# Nanobody design against large ribosomal subunit protein uL6

Target, large ribosomal subunit protein uL6: MAYKASSIIRGMIEGVTNGFIKELNIVGVGYKAAVAGKNLNLALGFSHPVNLPIPTGITVETPKPTIIIIKGIDKEQVGQFAALIRSYKMPEPYLGKGILYKDEKIIRKAGKAAGK

Starting nanobody binder, numbered sequentially like the target: QVQLVESGGGLVQPGGSLRLSCAASRSISSMVLVGWYRQAPGKERESVASHKLFGIINYADSVKGRFTISRDNAKNTVYLQMNSLKPEDTAVYYCTTGEMYSDLASWGQGTQVTVSS

In silico complex, binder last:
């Protein structure tokens, strides 16, 4: 009895502490992201960098300049922040660049896209 | 996927005003992006104004203070109020929307705005 209760409690703690994760990949020459304090900075070829405040309850990591990992305990909040980031450079069908969800395919015109 | 129809373009004198409308075929309340692009002859298409999640609004530097984007979710309509128009604002204006987890933004057919005396 005691051993099963301990295992169940550990599983509940792991579920709460693991939270929800979204990963974004940045594709494009010179496009990059970095976390600076409480902000996420994006260089996306605009005349000015994009500077996004990271909401409370969200943790953002940039293990590489082309990878953004968004974590939090609220699934909708994590999804909305990821979608906000992506909205600054939605993928384009013929250019093969933009901000993509990890498993997102870029839809292209018939024929093979260069530089997969 | 979503159909977008722009209207409200036309010929106007410098200093004049126009209001563009963009009717969407379905709800825009859940869109992560609604916005306006423009393309002048011989130039690349550029973002003019956007309304993103969390009430974030972005404008191109060339239109700040003169243009205002707004939306009416009940009517599935996005607006662009354009004041103090200049000849440089002459372009085809396109409405665009982006959905969460959608592969591509949706685009309208465009409406012509011509600013000349």
């Amino acid at each position: 009895m005691a051993y099963k209760a301990s295992s169940i409690i550990r599983g509940m703690i792991e579920g709460v502490t693991n939270g929800f994760i979204k990963e974004l990949n940045i594709v494009g020459v010179g496009y990059k992201a970095a976390v600076a304090g409480k902000n996420l900075n994006l260089a996306l070829g605009f005349s000015h960098p994009v500077n996004l405040p990271i909401p409370t309850g969200i943790t953002v990591e940039t293990p590489k300049p082309t990878i953004i990992i968004i974590k939090g305990i609220d699934k909708e909040q994590v999804g909305q922040f990821a979608a906000l980031i992506r909205s600054y450079k939605m993928p384009e069908p013929y250019l093969g660049k933009g901000i993509l969800y990890k498993d997102e395919k870029i839809i292209r015109k018939a024929g093979k896209a260069a530089g997969k | 996927q979503v159909q977008l129809v722009e209207s409200g373009g036309g010929l106007v004198q410098p200093g004049g005003s126009l209001r563009l409308s963009c009717a969407a075929s379905r709800s825009i309340s859940s869109m992560v992006l609604v916005g306006w692009y423009r393309q002048a002859p011989g130039k690349e298409r550029e973002s003019v104004a956007s309304h993103k999640l969390f009430g974030i609004i972005n404008y191109a530097d060339s239109v700040k203070g003169r243009f205002t984007i707004s939306r009416d979710n009940a009517k599935n309509t996005v607006y662009l109020q354009m004041n103090s128009l200049k000849p440089e604002d002459t372009a085809v204006y396109y409405c665009t929307t982006g959905e969460m987890y959608s592969d591509l933004a949706s685009w309208g057919q465009g409406t012509q705005v011509t600013v000349s005396s």

Every structure and outcome here is a computed prediction, not a laboratory measurement.

## The CDR2 and CDR3 loops

Problem: How does the starting binder, our baseline, respond to p.Phe54Pro and p.Asn58Ser in CDR2 with p.Asp103Asn in CDR3?

Solution: The calculation strongly disfavors this mutant and finds no reliable pose. Binder Phe54 normally rests against target Gln80, Phe81 and Leu84, while the other two residues only graze the target. Losing that ring may matter most, but no replacement is isolated.

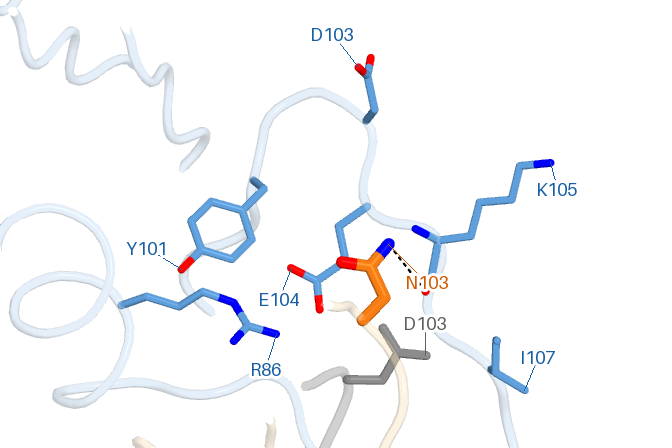
p.Asp103Asn near target Arg86 and Glu104, with the old side chain gray, the new one orange and target residues blue. The close-ups each come from a single predicted structure, whose polar contacts are dashed; the description keeps to bonds found in a majority of the models.

Problem: What does p.Asp103Pro do alone?

Solution: Computed binding goes up, making this the baseline. Where aspartate brushed target Arg86 and Glu104, proline makes a backbone hydrogen bond to Arg86, and binder Leu104 gains contact with target Pro91. Proline probably steadies the loop while removing a negative charge near Glu104.

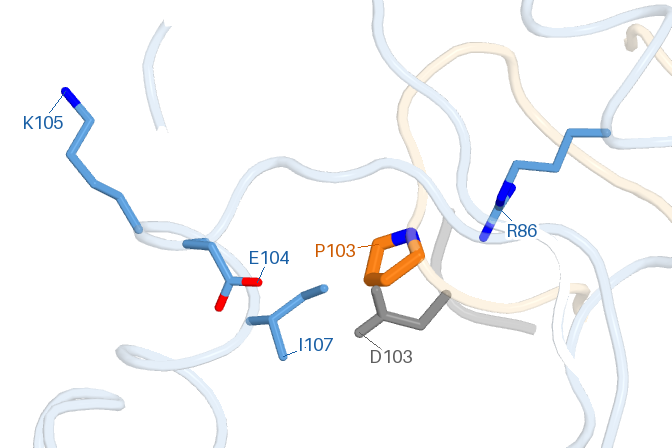
p.Asp103Pro near target Arg86 and Glu104.

Problem: What follows from p.Lys52His in CDR2 with p.Met100Leu and p.Ser102Asp in CDR3?

Solution: Binding is predicted to weaken sharply. Binder His52 keeps lysine's contacts with target Leu84, Ser87 and Tyr88, adding a hydrogen bond to Ser87. However, binder position 100 loses its packing against target Gln80 and Ala83 and its backbone bond to target Tyr101, while position 102 loses its backbone bond to target Arg86. CDR3 seems the likelier cause.

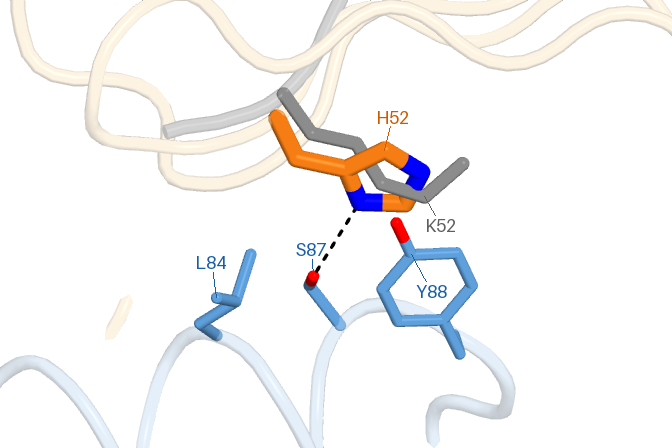
p.Lys52His beside target Leu84, Ser87 and Tyr88.

## The target's helix

Problem: Does CDR2 accommodate p.Ile56Trp?

Solution: Computed binding drops steeply, with no dependable pose. Binder Ile56 lies against target Leu84, and tryptophan may fit that nonpolar contact poorly.

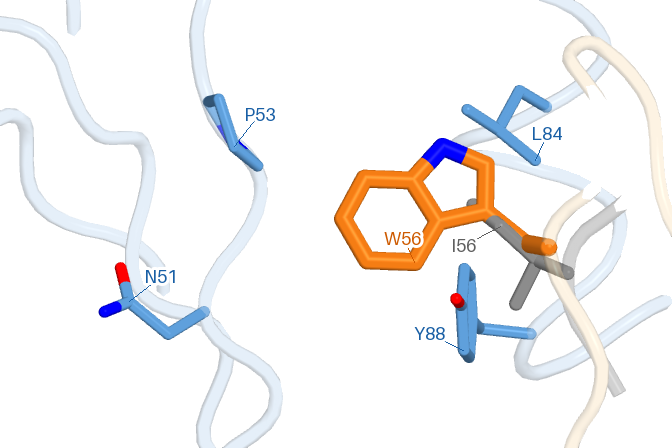
p.Ile56Trp near target Leu84 and Tyr88.

Problem: How does p.Val32His in CDR1 fare?

Solution: This mutant is predicted to bind more weakly. Histidine touches target Ala83 as valine does, but binder Leu104 loses target Pro91. The larger side chain may shift the binder.

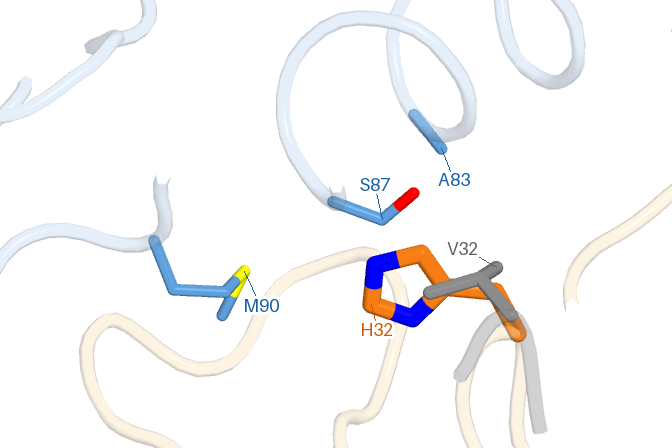
p.Val32His near target Ala83 and Ser87.

## CDR3 and the target's loops

Problem: What happens with p.Lys52His and p.Leu104Tyr?

Solution: The calculation favors the pair, and both enter the baseline. Binder His52 again bonds to target Ser87. Binder Tyr104 keeps leucine's contacts with target Pro91 and Pro93, adds Glu92 and Ile107, and hydrogen-bonds to the Ile107 backbone. Framework Ser47 also meets target Phe46. Tyrosine's ring and hydroxyl plausibly suit these loops, though either replacement could drive the gain.

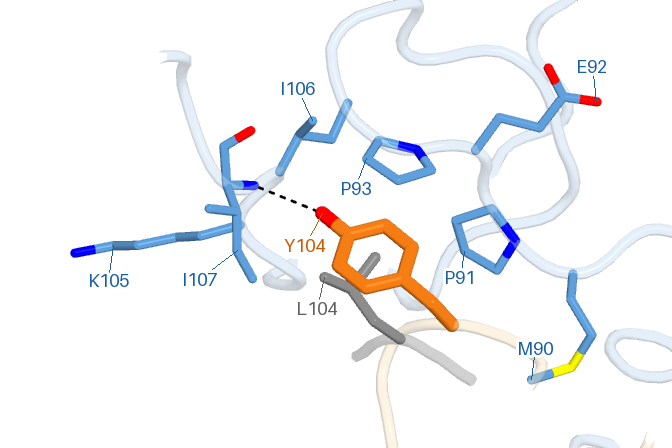
p.Leu104Tyr near target Pro91, Pro93 and Ile107.

Problem: What about p.Tyr59Ser in CDR2 with p.Met100Phe and p.Tyr104Ile?

Solution: Predicted binding is much weaker, and no trustworthy pose emerges. Binder Tyr59 only skims target His48, but Met100 contacts target Gln80 and Ala83, and isoleucine cannot supply Tyr104's side-chain hydrogen bond. The causes cannot be separated.

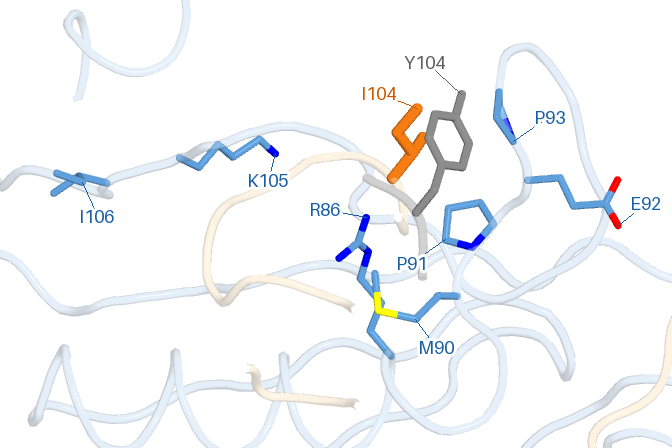
p.Tyr104Ile near target Pro91 and Pro93.

Problem: How do p.Val32Ile and p.Pro103Ala compare with the baseline?

Solution: Computed binding goes down. Binder Ile32 sits more closely against target Ala83 and Ser87, and Ala103 keeps the backbone bond to target Arg86. The contacts do not explain the decline, though lost proline rigidity might.

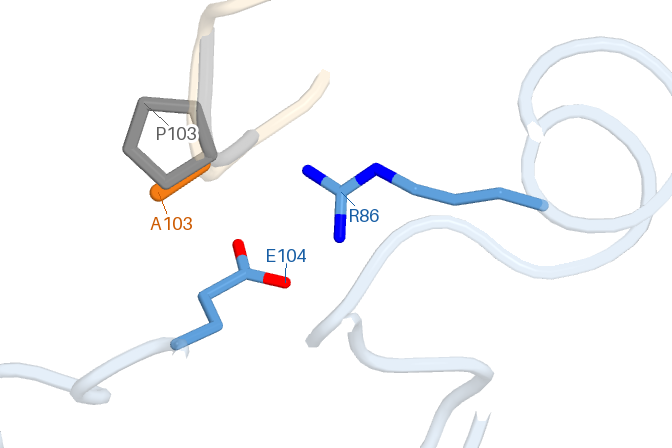
p.Pro103Ala near target Arg86 and Glu104.

Problem: What is the effect of p.Ile56Gly with p.Tyr104Pro?

Solution: The mutant is heavily disfavored by the calculation and has no credible pose. Glycine removes the side chain facing target Leu84, and proline removes the aromatic ring beside target Pro91 and Pro93. Either loss could be responsible.

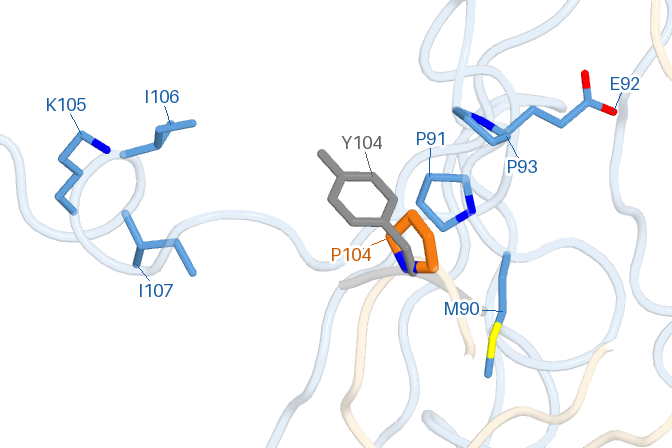
p.Tyr104Pro near target Pro91, Pro93 and Ile107.

## Aromatic side chains along the interface

Problem: Can CDR2 take p.Leu53Tyr?

Solution: This replacement is predicted to weaken binding greatly. Tyrosine retains leucine's contacts with target Gln80 and Leu84, yet binder Ser47, His52 and Asn58 lose their packing against target Phe46, Leu84 and Tyr88, respectively. The ring may push neighboring residues out of place.

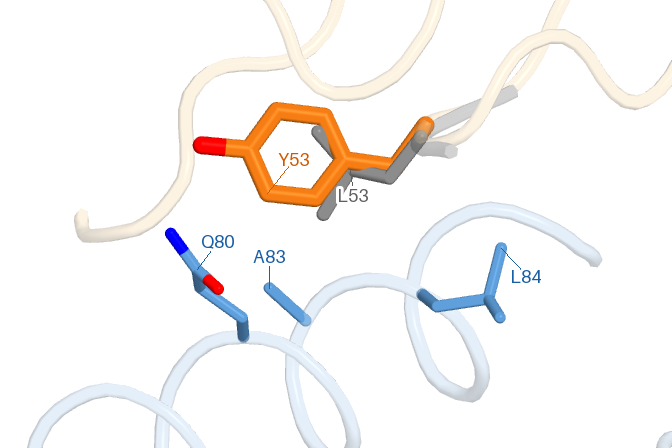
p.Leu53Tyr beside target Gln80, Ala83 and Leu84.

Problem: What comes of p.Glu99Phe and p.Tyr104Phe in CDR3?

Solution: Computed binding falls a long way, leaving no reliable pose. Binder Glu99 lightly touches target Arg86 and Met90, so phenylalanine trades a charge complementary to arginine for bulk. Binder Phe104 lacks the hydroxyl for bonding to target Ile107. Neither change is tested alone.

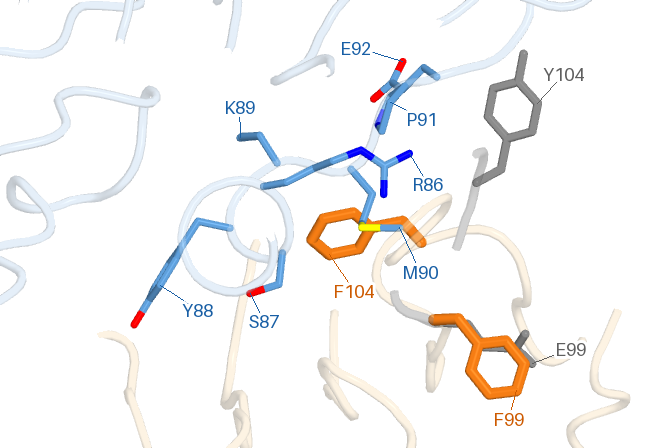
p.Glu99Phe and p.Tyr104Phe overlaid on the baseline's pose, near target Arg86, Met90 and Pro91.

Problem: How does p.Phe54Tyr combine with p.Tyr104Arg?

Solution: Predicted binding is essentially unchanged, so the baseline stays. Binder Tyr54 still contacts target Gln80 and Leu84 and adds a hydrogen bond to the Phe81 backbone. Binder Arg104 keeps only target Pro93 and approaches the like-charged Lys109, while binder Pro103 loses its bond to target Arg86. Gains and losses may cancel, and tyrosine at 104 appears replaceable in this setting.

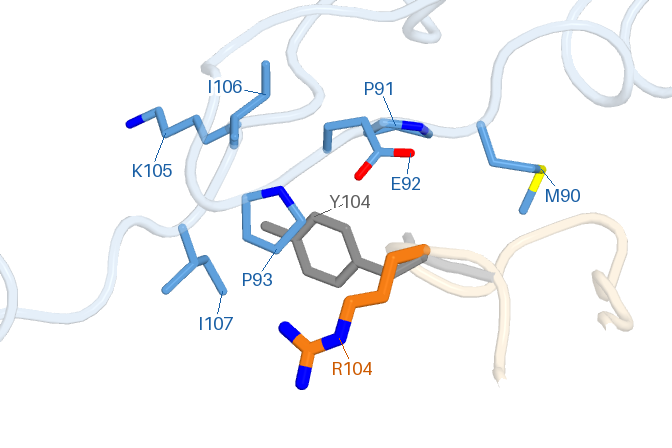
p.Tyr104Arg near target Pro91, Pro93 and Ile107.

## Around target Ser87, Arg86 and Met90

Problem: What do p.Gly98Thr and p.Ser102Leu do in CDR3?

Solution: The mutant is predicted to bind far more weakly, without a convincing pose. Binder Gly98 grazes target Met90, and Ser102 bonds through its backbone to target Arg86. Larger, branched side chains may crowd either site.

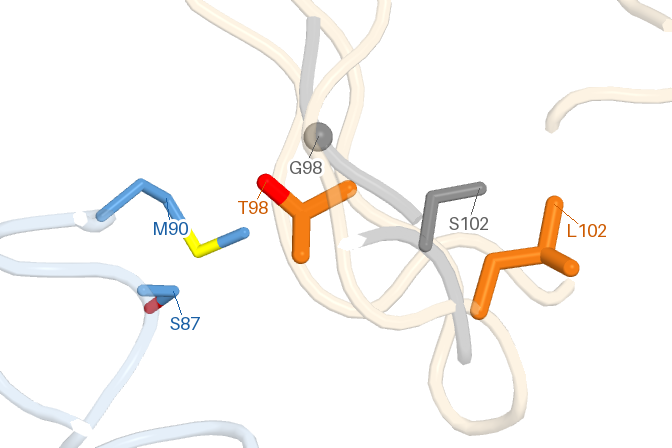
p.Gly98Thr and p.Ser102Leu with target Ser87 and Met90.

Problem: And p.Met100Asn with p.Ser102Glu?

Solution: The calculation strongly disfavors them and settles on no firm pose. Asparagine puts a short polar group where binder Met100 meets target Gln80 and Ala83. Glutamate might seem suited to target Arg86, but binder position 102 holds that residue through its backbone and may lack room.

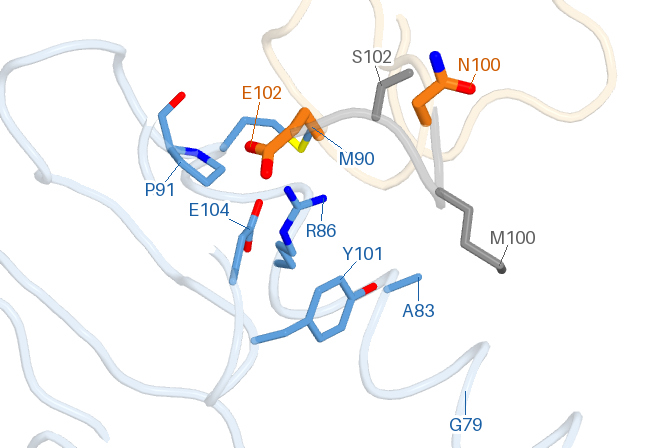
p.Met100Asn and p.Ser102Glu overlaid on the baseline's pose, near target Ala83 and Arg86.

Problem: What results from p.His52Arg, p.Gly98Ala and p.Pro103Asp?

Solution: Computed binding decreases. Binder Arg52 keeps histidine's contacts and adds a bond to the target Ser87 backbone, while Ala98 settles against target Met90. However, binder Asp103 brings like charge near target Glu104, and binder Ser47 and Asn58 lose target Phe46 and Tyr88. These costs may outweigh the gains.

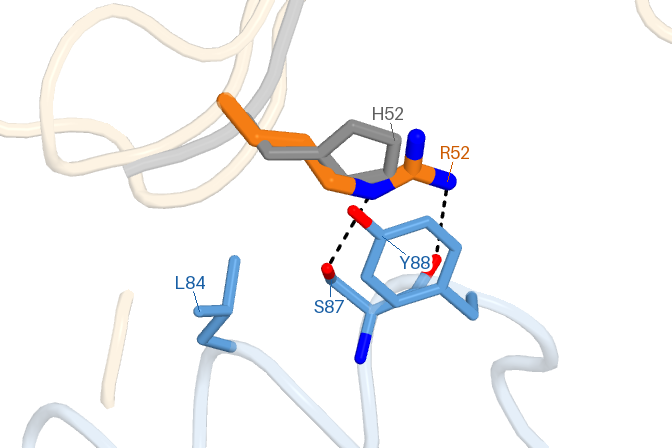
p.His52Arg beside target Leu84, Ser87 and Tyr88.

Problem: How do p.Leu53Lys, p.Glu99Phe and p.Ser102Asn fare?

Solution: They are predicted to weaken binding severely, and no dependable pose remains. Lysine brings charge to binder Leu53's contact with target Gln80 and Leu84, while the other replacements add bulk near target Arg86. Any could contribute.

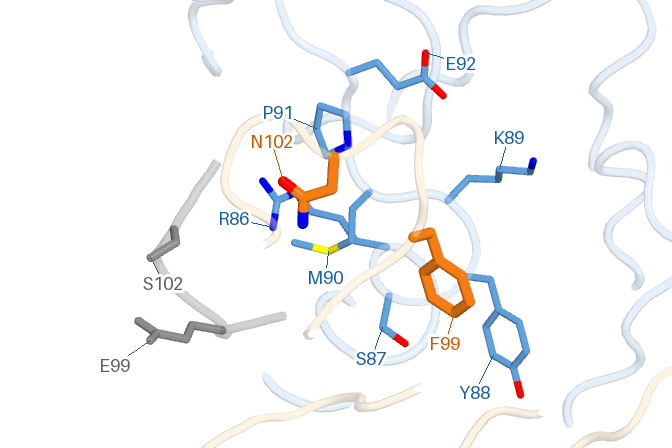
p.Glu99Phe and p.Ser102Asn overlaid on the baseline's pose, near target Arg86 and Met90.

Problem: What does p.Ser102Gly do alone?

Solution: Computed binding holds about level, and the baseline stands. Glycine keeps the backbone bond to target Arg86, suggesting that serine's side chain is dispensable. Binder Pro103 loses its bond to Arg86, while binder Tyr101 gains contact with the target's own Tyr101.

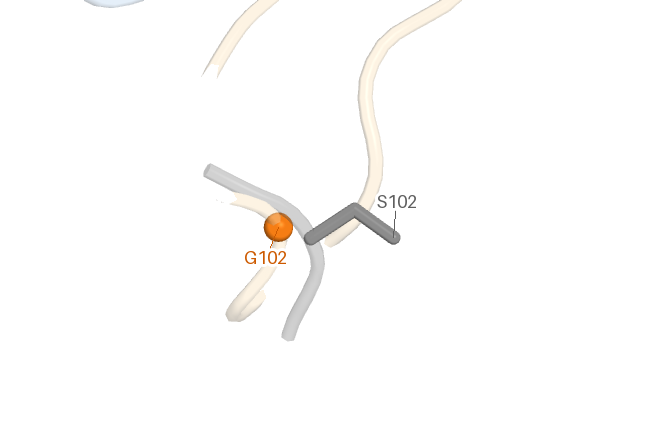
A close-up of p.Ser102Gly.

Problem: What if p.Ser102Gly comes with p.Gly98Ala and CDR2's p.Gly55Asp?

Solution: This mutant is predicted to bind more tightly and becomes the baseline. Binder Ala98 firms up the contact with target Met90, Gly102 keeps its bond to target Arg86, and position 55 makes no lasting contact before or after. Binder Asn58 and Asp61 now lean on target His48, although Asp61 loses its hydrogen bond there. Alanine's methyl group plausibly helps, but its effect is not isolated.

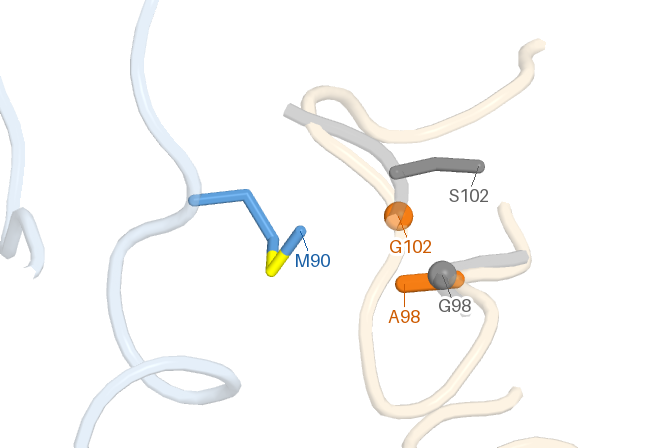
p.Gly98Ala and p.Ser102Gly with target Met90.

Problem: How does p.His52Ile fare?

Solution: Computed binding plunges, with no reliable pose. Binder His52 lies against target Leu84, Ser87 and Tyr88 and hydrogen-bonds to Ser87. Lysine and arginine also make those packing contacts, so isoleucine's branched, wholly nonpolar side chain probably suits the site poorly.

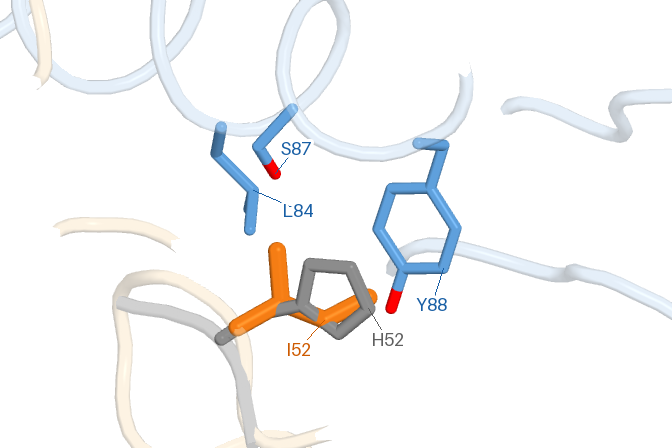
p.His52Ile overlaid on the baseline's pose, beside target Leu84, Ser87 and Tyr88.

## The whole interface

The best design carries p.Lys52His, p.Gly55Asp, p.Gly98Ala, p.Ser102Gly, p.Asp103Pro and p.Leu104Tyr. It is predicted to bind far more tightly than the starting binder, with a confidently modelled interface.

Final sequence: QVQLVESGGGLVQPGGSLRLSCAASRSISSMVLVGWYRQAPGKERESVASHHLFDIINYADSVKGRFTISRDNAKNTVYLQMNSLKPEDTAVYYCTTAEMYGPYASWGQGTQVTVSS

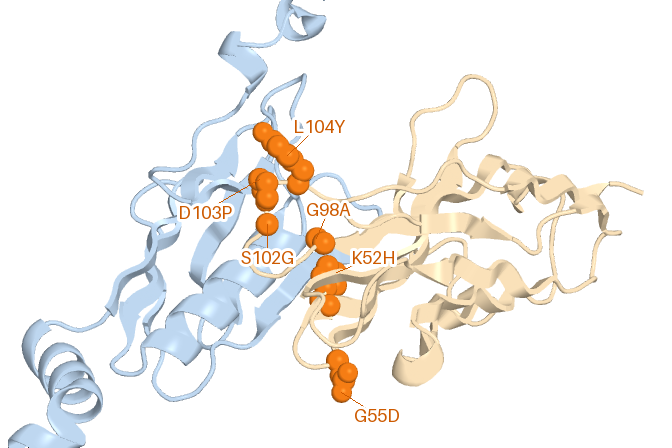
The final complex, with the target pale blue, the binder pale orange and side chains changed from the start as orange spheres.

Along the target's helix from Gln80 to Tyr88, the predictions favor binder Val32, Leu53, Phe54, Ile56 and Met100 for nonpolar packing, and His52 for packing plus a hydrogen bond to target Ser87. Nearby, binder Asn58, Tyr59 and Asp61 hydrogen-bond to target Tyr88, His48 and Ser47, respectively.

In CDR3, they favor glycine or serine at 102 and proline at 103, whose backbones hold target Arg86. The best design also sets a small alanine at 98 against target Met90 and a tyrosine ring at 104 against target Pro91 and Pro93.

The predictions disfavor histidine at binder position 32, isoleucine at 52, tyrosine at 53 and tryptophan at 56. On the weaker evidence of combined replacements, they also argue against changing Met100, placing phenylalanine at 99, enlarging residue 102 or putting negative charge at 103.